Designing a minibinder against an OmpA family protein

Target, an OmpA family protein: MIRKIAIPLLTAVAISGCVTQKQYDRDMGAERQLNQQLSAEVQADRVKITQLNDRLRVTMEDELLFSEGGWEIHSNGKSVLDKIVPALQKTTDRRVEVEGYTDNVPIGAHLQHRFPSNWELSASRAAEVVKYLQKKGVDPSRLTAAGHGEYQPVASNATPVGRQQNRRTDIDLVPILKQ

Starting binder: MLNDDELLDSFKVETDDYTVYAYYLRDKDGTLKNYLKVVPRGSDPSKITVILFPTGKKMDKDEVIKLVDEYFANQ

The two are predicted to dock like this:
Amino acid sequence: MIRKIAIPLLTAVAISGCVTQKQYDRDMGAERQLNQQLSAEVQADRVKITQLNDRLRVTMEDELLFSEGGWEIHSNGKSVLDKIVPALQKTTDRRVEVEGYTDNVPIGAHLQHRFPSNWELSASRAAEVVKYLQKKGVDPSRLTAAGHGEYQPVASNATPVGRQQNRRTDIDLVPILKQ
Amino acid sequence: MLNDDELLDSFKVETDDYTVYAYYLRDKDGTLKNYLKVVPRGSDPSKITVILFPTGKKMDKDEVIKLVDEYFANQ
């Protein structure tokens, strides 16, 4: 509709519309690809793909990625991450932030030597994901792991279902801010 | 800090908004990593805001400040 008018208008309006539409199309393409590749996990409510205002977020249950109480990525987790890598490699104009979260259950005594608290556990889980993504070819200069401990719940820690939802890892595709 | 990792170096950075306890570690696989514990300025060190594992070489104080500022700007 506006295409014929863009040339007689000063380029600011047409350029602004084209840049916005091009960025929107790229974000929708990555979101579509992820939904197609992870359709079984999304239907099982084990993965959630969310387009936020300024980022595309892939939320994964930790039980999908890691062995119980552990930080090492098991084979099912590697399979899920392998499906995400192509979208990360096609969106090289974005940073990749891996964010780890826990429920409020204290670290068991057996693991406290390795992880004094849920802060260290969440950070170590996120770091393992970053290491795997780097191994699969994601540029390490784009990658950061962050641990948030138990203090960013998305559901009630009073119920088993809520704690399961809090035990999660996010992979965010984040725009590079103007320098 | 991870208790099983070998500590190679550490330093503290204070800004108006936060304190960073920065550690340079070697894990059991021999991998070298930066570990940044970010705490609100003037708070008990246990009041962690976030822990960051930036990839790459050992960071100096200016690089830590730049990275932490960029991380919060992206949130």
């Amino acid at each position: 509709m506006i295409r014929k008018i863009a040339i007689p208008l000063l380029t600011a309006v047409a350029i602004s519309g084209c840049v916005t539409q091009k960025q929107y199309d790229r974000d929708m393409g990555a979101e579509r690809q992820l939904n197609q590749q992870l359709s079984a996990e999304v239907q099982a409510d084990r993965v959630k793909i969310t387009q936020l205002n300024d980022r595309l977020r892939v939320t994964m249950e930790d039980e999908l990625l890691f062995s119980e109480g552990g930080w090492e990525i098991h084979s099912n987790g590697k399979s899920v991450l392998d499906k995400i890598v192509p979208a990360l490699q096609k969106t090289t104009d974005r940073r990749v932030e891996v964010e780890g979260y826990t429920d409020n259950v204290p670290i068991g005594a057996h693991l406290q030597h390795r992880f004094p608290s849920n802060w260290e556990l969440s950070a170590s889980r996120a770091a393992e994901v970053v290491k795997y993504l780097q191994k699969k070819g994601v540029d390490p200069s784009r990658l950061t792991a962050a641990g948030h401990g138990e203090y960013q719940p998305v559901a009630s820690n009073a119920t088993p279902v809520g704690r399961q939802q809090n035990r999660r890892t996010d992979i965010d595709l984040v725009p590079i801010l103007k320098q | 800090m991870l208790n099983d990792d070998e500590l190679l170096d550490s330093f503290k950075v204070e800004t108006d908004d936060y304190t960073v306890y920065a550690y340079y570690l070697r894990d059991k696989d021999g991998t070298l990593k930066n570990y940044l514990k970010v705490v609100p300025r003037g708070s008990d060190p246990s009041k962690i805001t976030v822990i960051l594992f930036p990839t790459g070489k050992k960071m100096d104080k200016d690089e830590v400040i730049k990275l932490v500022d960029e991380y919060f700007a992206n949130q």

None of these binders was made or assayed; all structures and effects on binding are computed predictions.

1. The binder mutant N3→W/V50→Y/A73→Q was strongly disfavored by the calculation relative to the starting design. N3 had hydrogen-bonded to the backbone of target H113, V50 had rested on target A146, and A73 had only grazed target L177. The mutant could not be placed reliably on the target. The aromatic rings may have been too bulky, but no single mutation could be blamed.

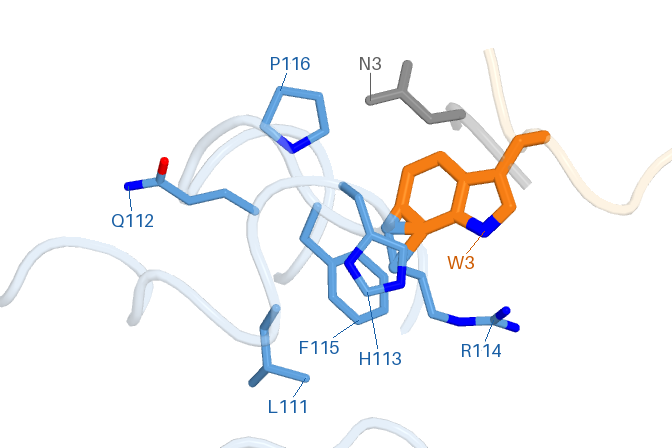
N3→W near target H113, R114 and F115, with the old side chain gray, the new one orange and target residues blue. Here and below, any dashes link polar atoms that lie close in one sampled model; the description keeps to bonds found in a majority of the models.

2. For D4→L/I51→V/A73→L, the calculation strongly favored the unchanged starting design. Binder D4 had formed a salt bridge with target R114, while I51 lay against target W119 and A123 and paired its backbone with G147. No dependable complex emerged, perhaps because a charge pair and some hydrophobic bulk were removed together.

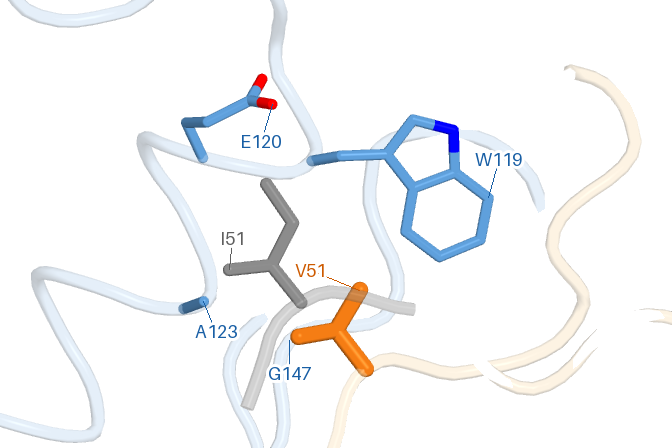
I51→V beside target W119, A123 and G147.

3. Y35→K/Y71→N/N74→T was heavily disfavored, and its binding mode was uncertain. Binder Y35 had hydrogen-bonded to target E120, and N74 had touched target V174 and L177. Binder Y71 had covered target E97, E99 and A146 while hydrogen-bonding to E99 and H148, a span that the shorter asparagine probably could not match.

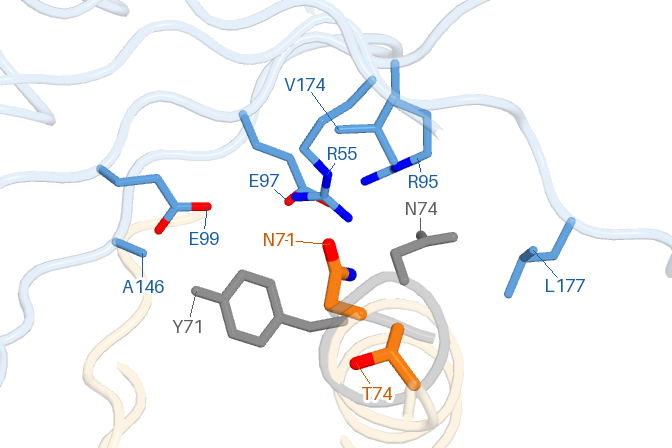
Y71→N/N74→T, overlaid on the earlier pose, near target R55, E97, E99 and V174.

4. The calculation strongly disfavored D27→G/I51→V, so the starting design stood. Glycine removed the carboxylate that had paired with target K131, and valine shortened the side chain facing target W119 and A123. No reliable complex was found. Both mutants containing I51→V had fared badly, but each also gave up a salt bridge, leaving the cause open.

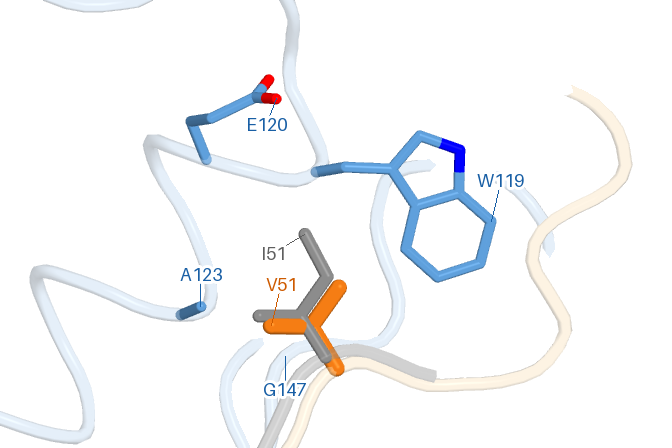
I51→V with target W119, E120, A123 and G147.

5. K28→Y/N74→R was favored over the starting design and became the best design so far. Binder position 28 had no lasting target contact before or after. R74 kept the backbone hydrogen bond to target R55 and added a salt bridge to target E97, although it also lay against the like-charged R95. The new charge pair was the likelier source of the gain, but the two mutations were not separated.

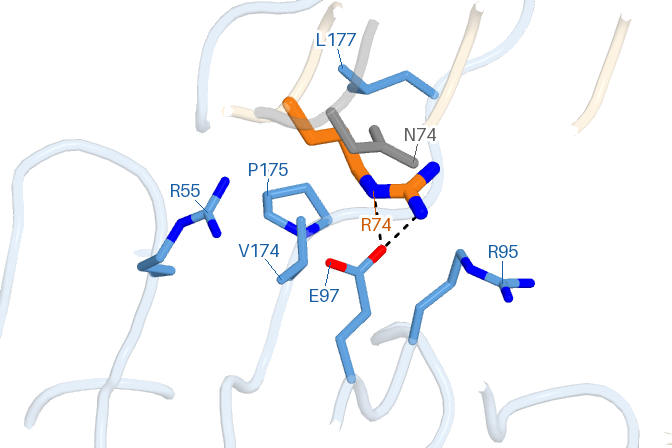
N74→R among target R55, R95, E97 and V174.

6. Q75→M was disfavored against this new design and was dropped. The binder's terminal glutamine had brushed target R55, E97 and E99, whereas methionine brushed R55 and H148. A polar side chain may suit this charged patch better, though such faint contacts explained little.

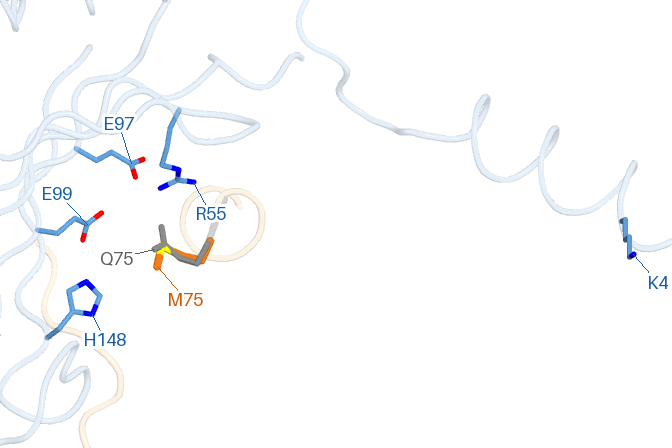
Q75→M near target R55, E97, E99 and H148.

7. P54→L was strongly favored by the calculation and was carried forward. Proline, in the binder's fourth strand, had made no steady contact, while leucine settled against target T144. Elsewhere, binder D4 gained a salt bridge to target R114, Y28 a hydrogen bond to target E128, and T31 a contact with target K131, although T55 lost its hydrogen bond to target P140. Proline lacks a backbone NH and fits strands poorly, so its removal may have helped the whole strand seat.

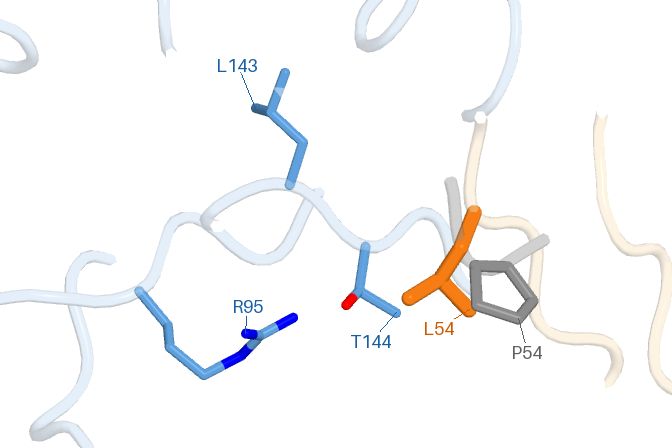
P54→L beside target R95, L143 and T144.

8. The calculation favored L2→M/T49→V/F53→V, and all three mutations were kept. Binder M2 stayed on target F115 and traded E120 for S124, while position 49 still only skimmed target W119. V53 no longer packed against target A145 but retained the backbone hydrogen bond to it and the contact with A127. Strand pairing thus survived without the aromatic ring, though which mutation helped was unclear.

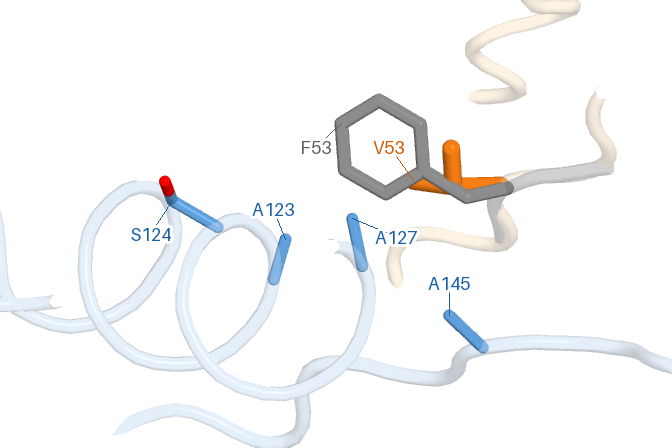
F53→V facing target A123, A127 and A145.

9. V50→I was neither favored nor disfavored, and valine stayed. Both side chains lay against target A146 and H148, so the extra methylene apparently fitted without adding anything useful.

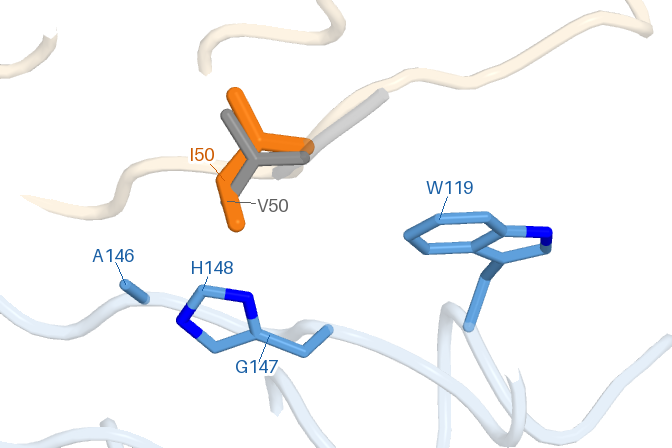
V50→I next to target A146 and H148.

10. D4→Y/D27→R/V50→D was strongly disfavored, with no trustworthy placement on the target. Binder D4 and D27 had formed salt bridges with target R114 and K131; the mutations removed the first charge and reversed the second. Aspartate at binder position 50 also put a charge where valine had covered target A146 and H148. Any of these could have been costly.

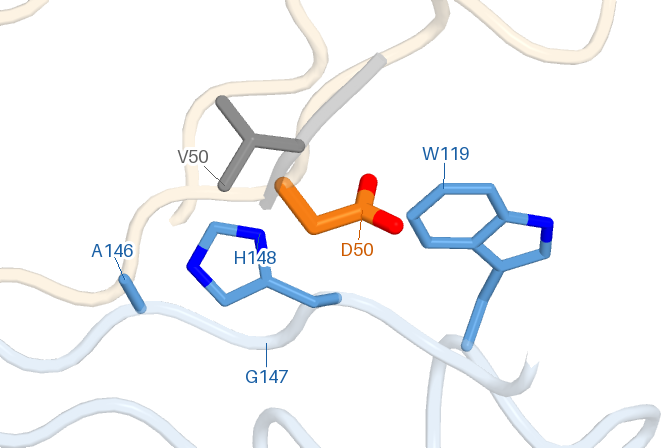
V50→D, overlaid on the earlier pose, near target A146 and H148.

11. With M2→D/N3→D the calculation showed no clear preference, and the pair was not adopted. Binder D2 exchanged packing against target F115 and S124 for a salt bridge with R114. D3 still touched target H113 but lost the hydrogen bond to its backbone. The gain and the losses may have cancelled.

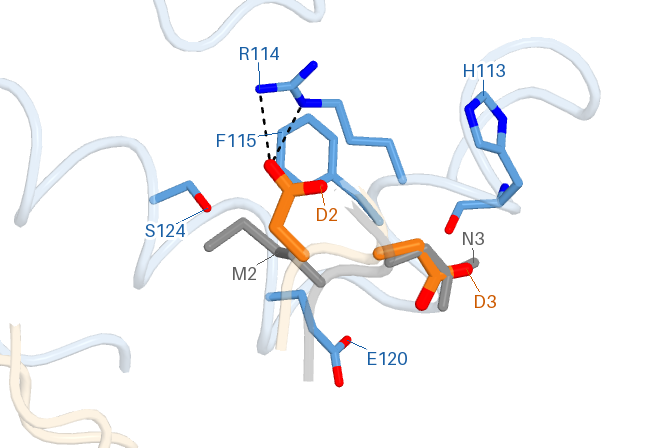
M2→D/N3→D near target H113, R114, F115 and S124.

12. V50→Y/E70→K was disfavored by a wide margin. The binder shifted: Y50 touched target H148 but not A146, and K70 sat near the positive target R95, whereas glutamate had rested on L177. Binder Y71 lost its hydrogen bonds to target E99 and H148, and R74 lost its bond to target R55. Crowding by tyrosine, repulsion of lysine, or both may have displaced the binder's helix.

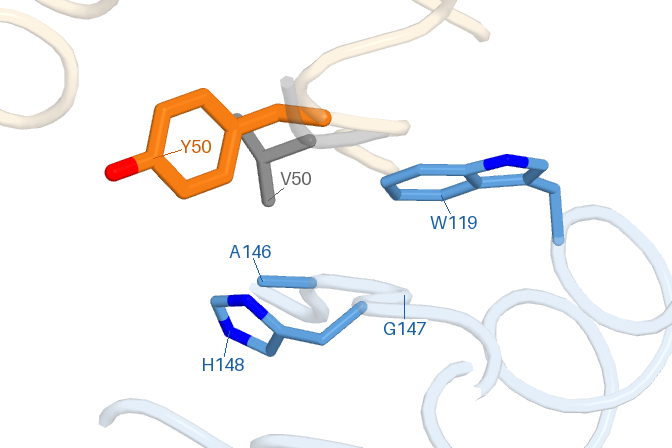
V50→Y with target W119, A146 and H148.

13. The calculation heavily disfavored Y28→F/I48→N/Y71→I and gave no credible complex. On the binder, phenylalanine lacked the hydroxyl available to target E128, asparagine replaced a hydrophobic partner of target W119, and isoleucine could not supply tyrosine's hydrogen bonds to target E99 and H148. Both replacements of Y71 had now fared badly, though always alongside other mutations.

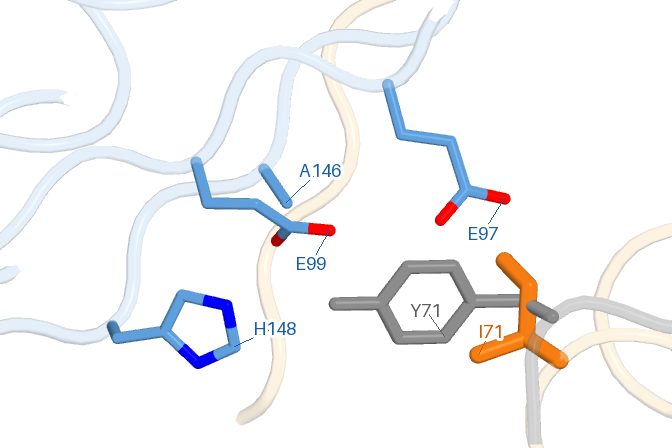
Y71→I, overlaid on the earlier pose, near target E97, E99, A146 and H148.

14. M1→N/E70→M was strongly disfavored. Binder N1 gained a backbone hydrogen bond with target R114, and residue 70 moved from target L177 to R95. The binder slid, making some new contacts but pulling V50 off target A146, I51 off target W119 and Y28 out of its packing with target E128. Both mutants that replaced E70 had shifted, hinting that this glutamate helped position the binder.

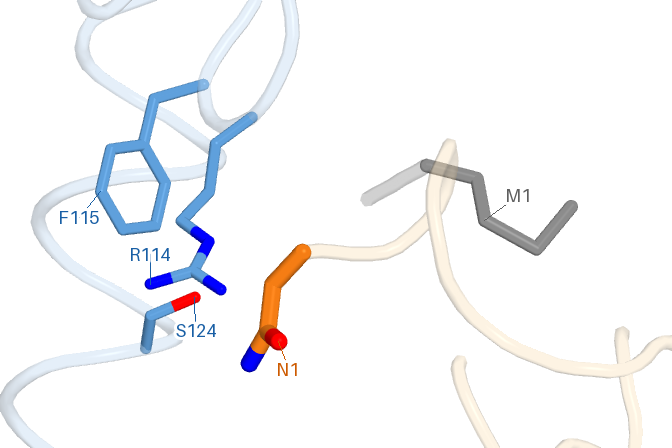
M1→N near target R114, F115 and S124, with the old binder overlaid on the new pose.

15. N3→T came out level with the best design so far, which was retained. Threonine reproduced asparagine's packing against target H113 and the hydrogen bond to its backbone, suggesting that either small polar residue could serve.

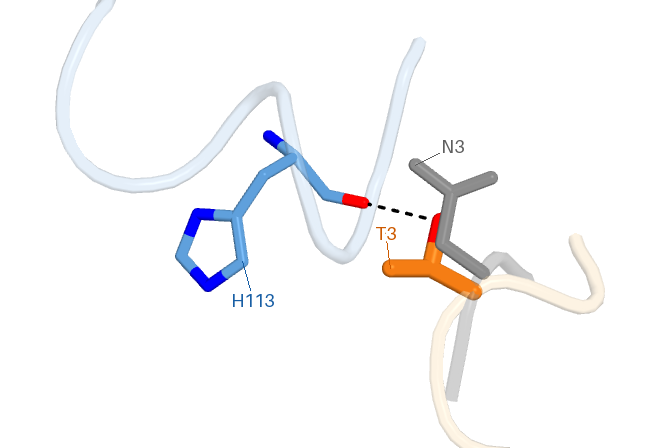
N3→T beside target H113.

16. I48→W was disfavored by the calculation. Tryptophan still met target W119, and the binder's N-terminus gained contacts, but binder I51 came away from target W119 and A123, and V50 from target A146. The larger ring probably held the neighboring strand off the surface.

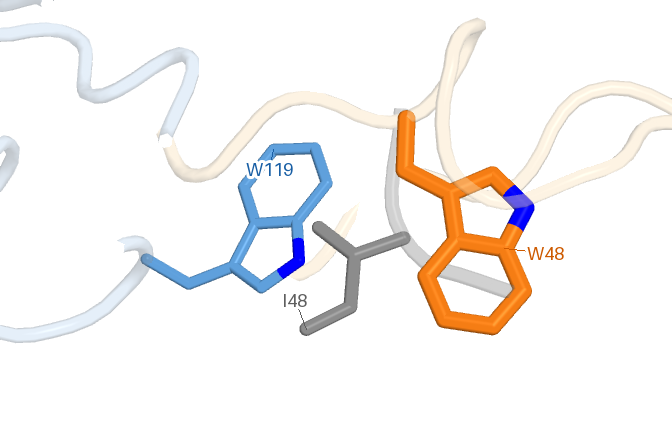
I48→W against target W119.

17. Y28→K/T55→I/Q75→R left the prediction about unchanged and was not kept. Binder R75 formed salt bridges with target E97 and E99 but approached the positive R55 and R57. K28 lost tyrosine's contacts with target E128. I55 swapped a hydrogen bond to target Q134 for packing against V130 and K131, and binder L54 left target T144. These trades plausibly offset one another.

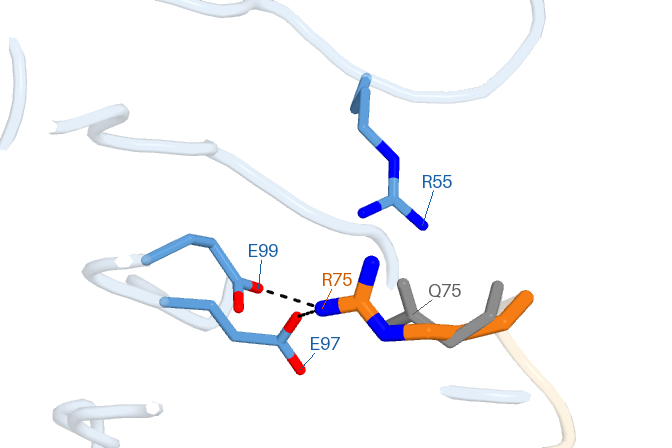
Q75→R near target R55, E97 and E99.

18. T55→I alone was neither favored nor disfavored, so threonine remained. Isoleucine gave up the hydrogen bond to target Q134 and made only glancing contact with V130, K131 and Q134, while binder L54 again left target T144. This suggested that the benefit of P54→L owed more to removing proline than to touching T144.

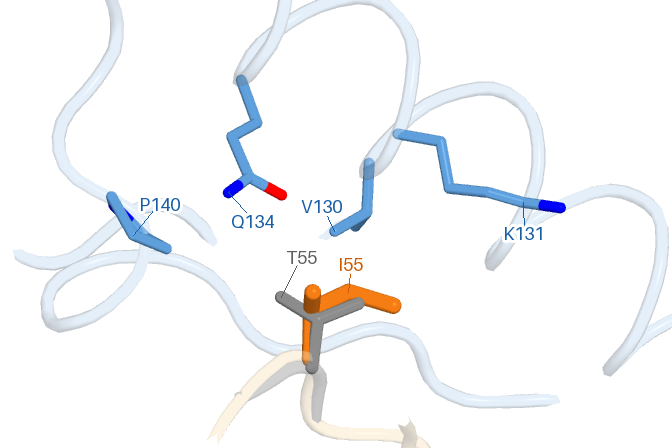
T55→I near target V130, K131, Q134 and P140.

The best design overall was mutant 8, which carried L2→M/K28→Y/T49→V/F53→V/P54→L/N74→R. The calculation strongly favored it over the start and modelled its interface with confidence.

Final binder: MMNDDELLDSFKVETDDYTVYAYYLRDYDGTLKNYLKVVPRGSDPSKIVVILVLTGKKMDKDEVIKLVDEYFARQ

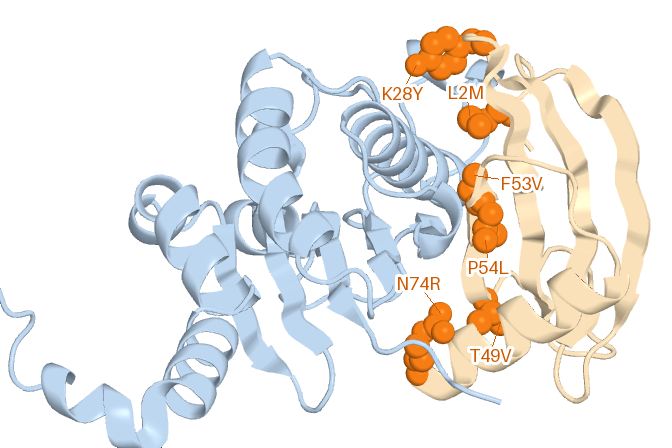
The final complex, with the target pale blue, the binder pale orange and side chains that differ from the start as orange spheres.

Against this target, the predictions favored a hydrophobic binder strand whose backbone paired with target G147 and A145 through positions 51 and 53. Its side chains were aliphatic: valine or isoleucine at 50 and leucine at 52 over target A146, isoleucine at 51 against target W119 and A123, and valine at 53 on target A127, with loop residue I48 also covering W119. Leucine in place of proline at 54 was the clearest single gain.

Around that strand, the favored design matched the target's polar groups. Binder D4 paired with target R114, D27 and D29 with target K131, and R74 with target E97. Binder Y71 hydrogen-bonded to target E99 and H148, and Y28 to target E128. Support for these roles came from modelled contacts and combined mutations, whereas single mutations showed some tolerance at binder positions 3 and 55.

The predictions argued against tryptophan at binder position 48 and methionine at 75. Less certainly, since these changes came in groups, they also argued against tyrosine or aspartate at 50, shortening I51, replacing E70 or Y71, and removing the acidic side chains at 4 and 27.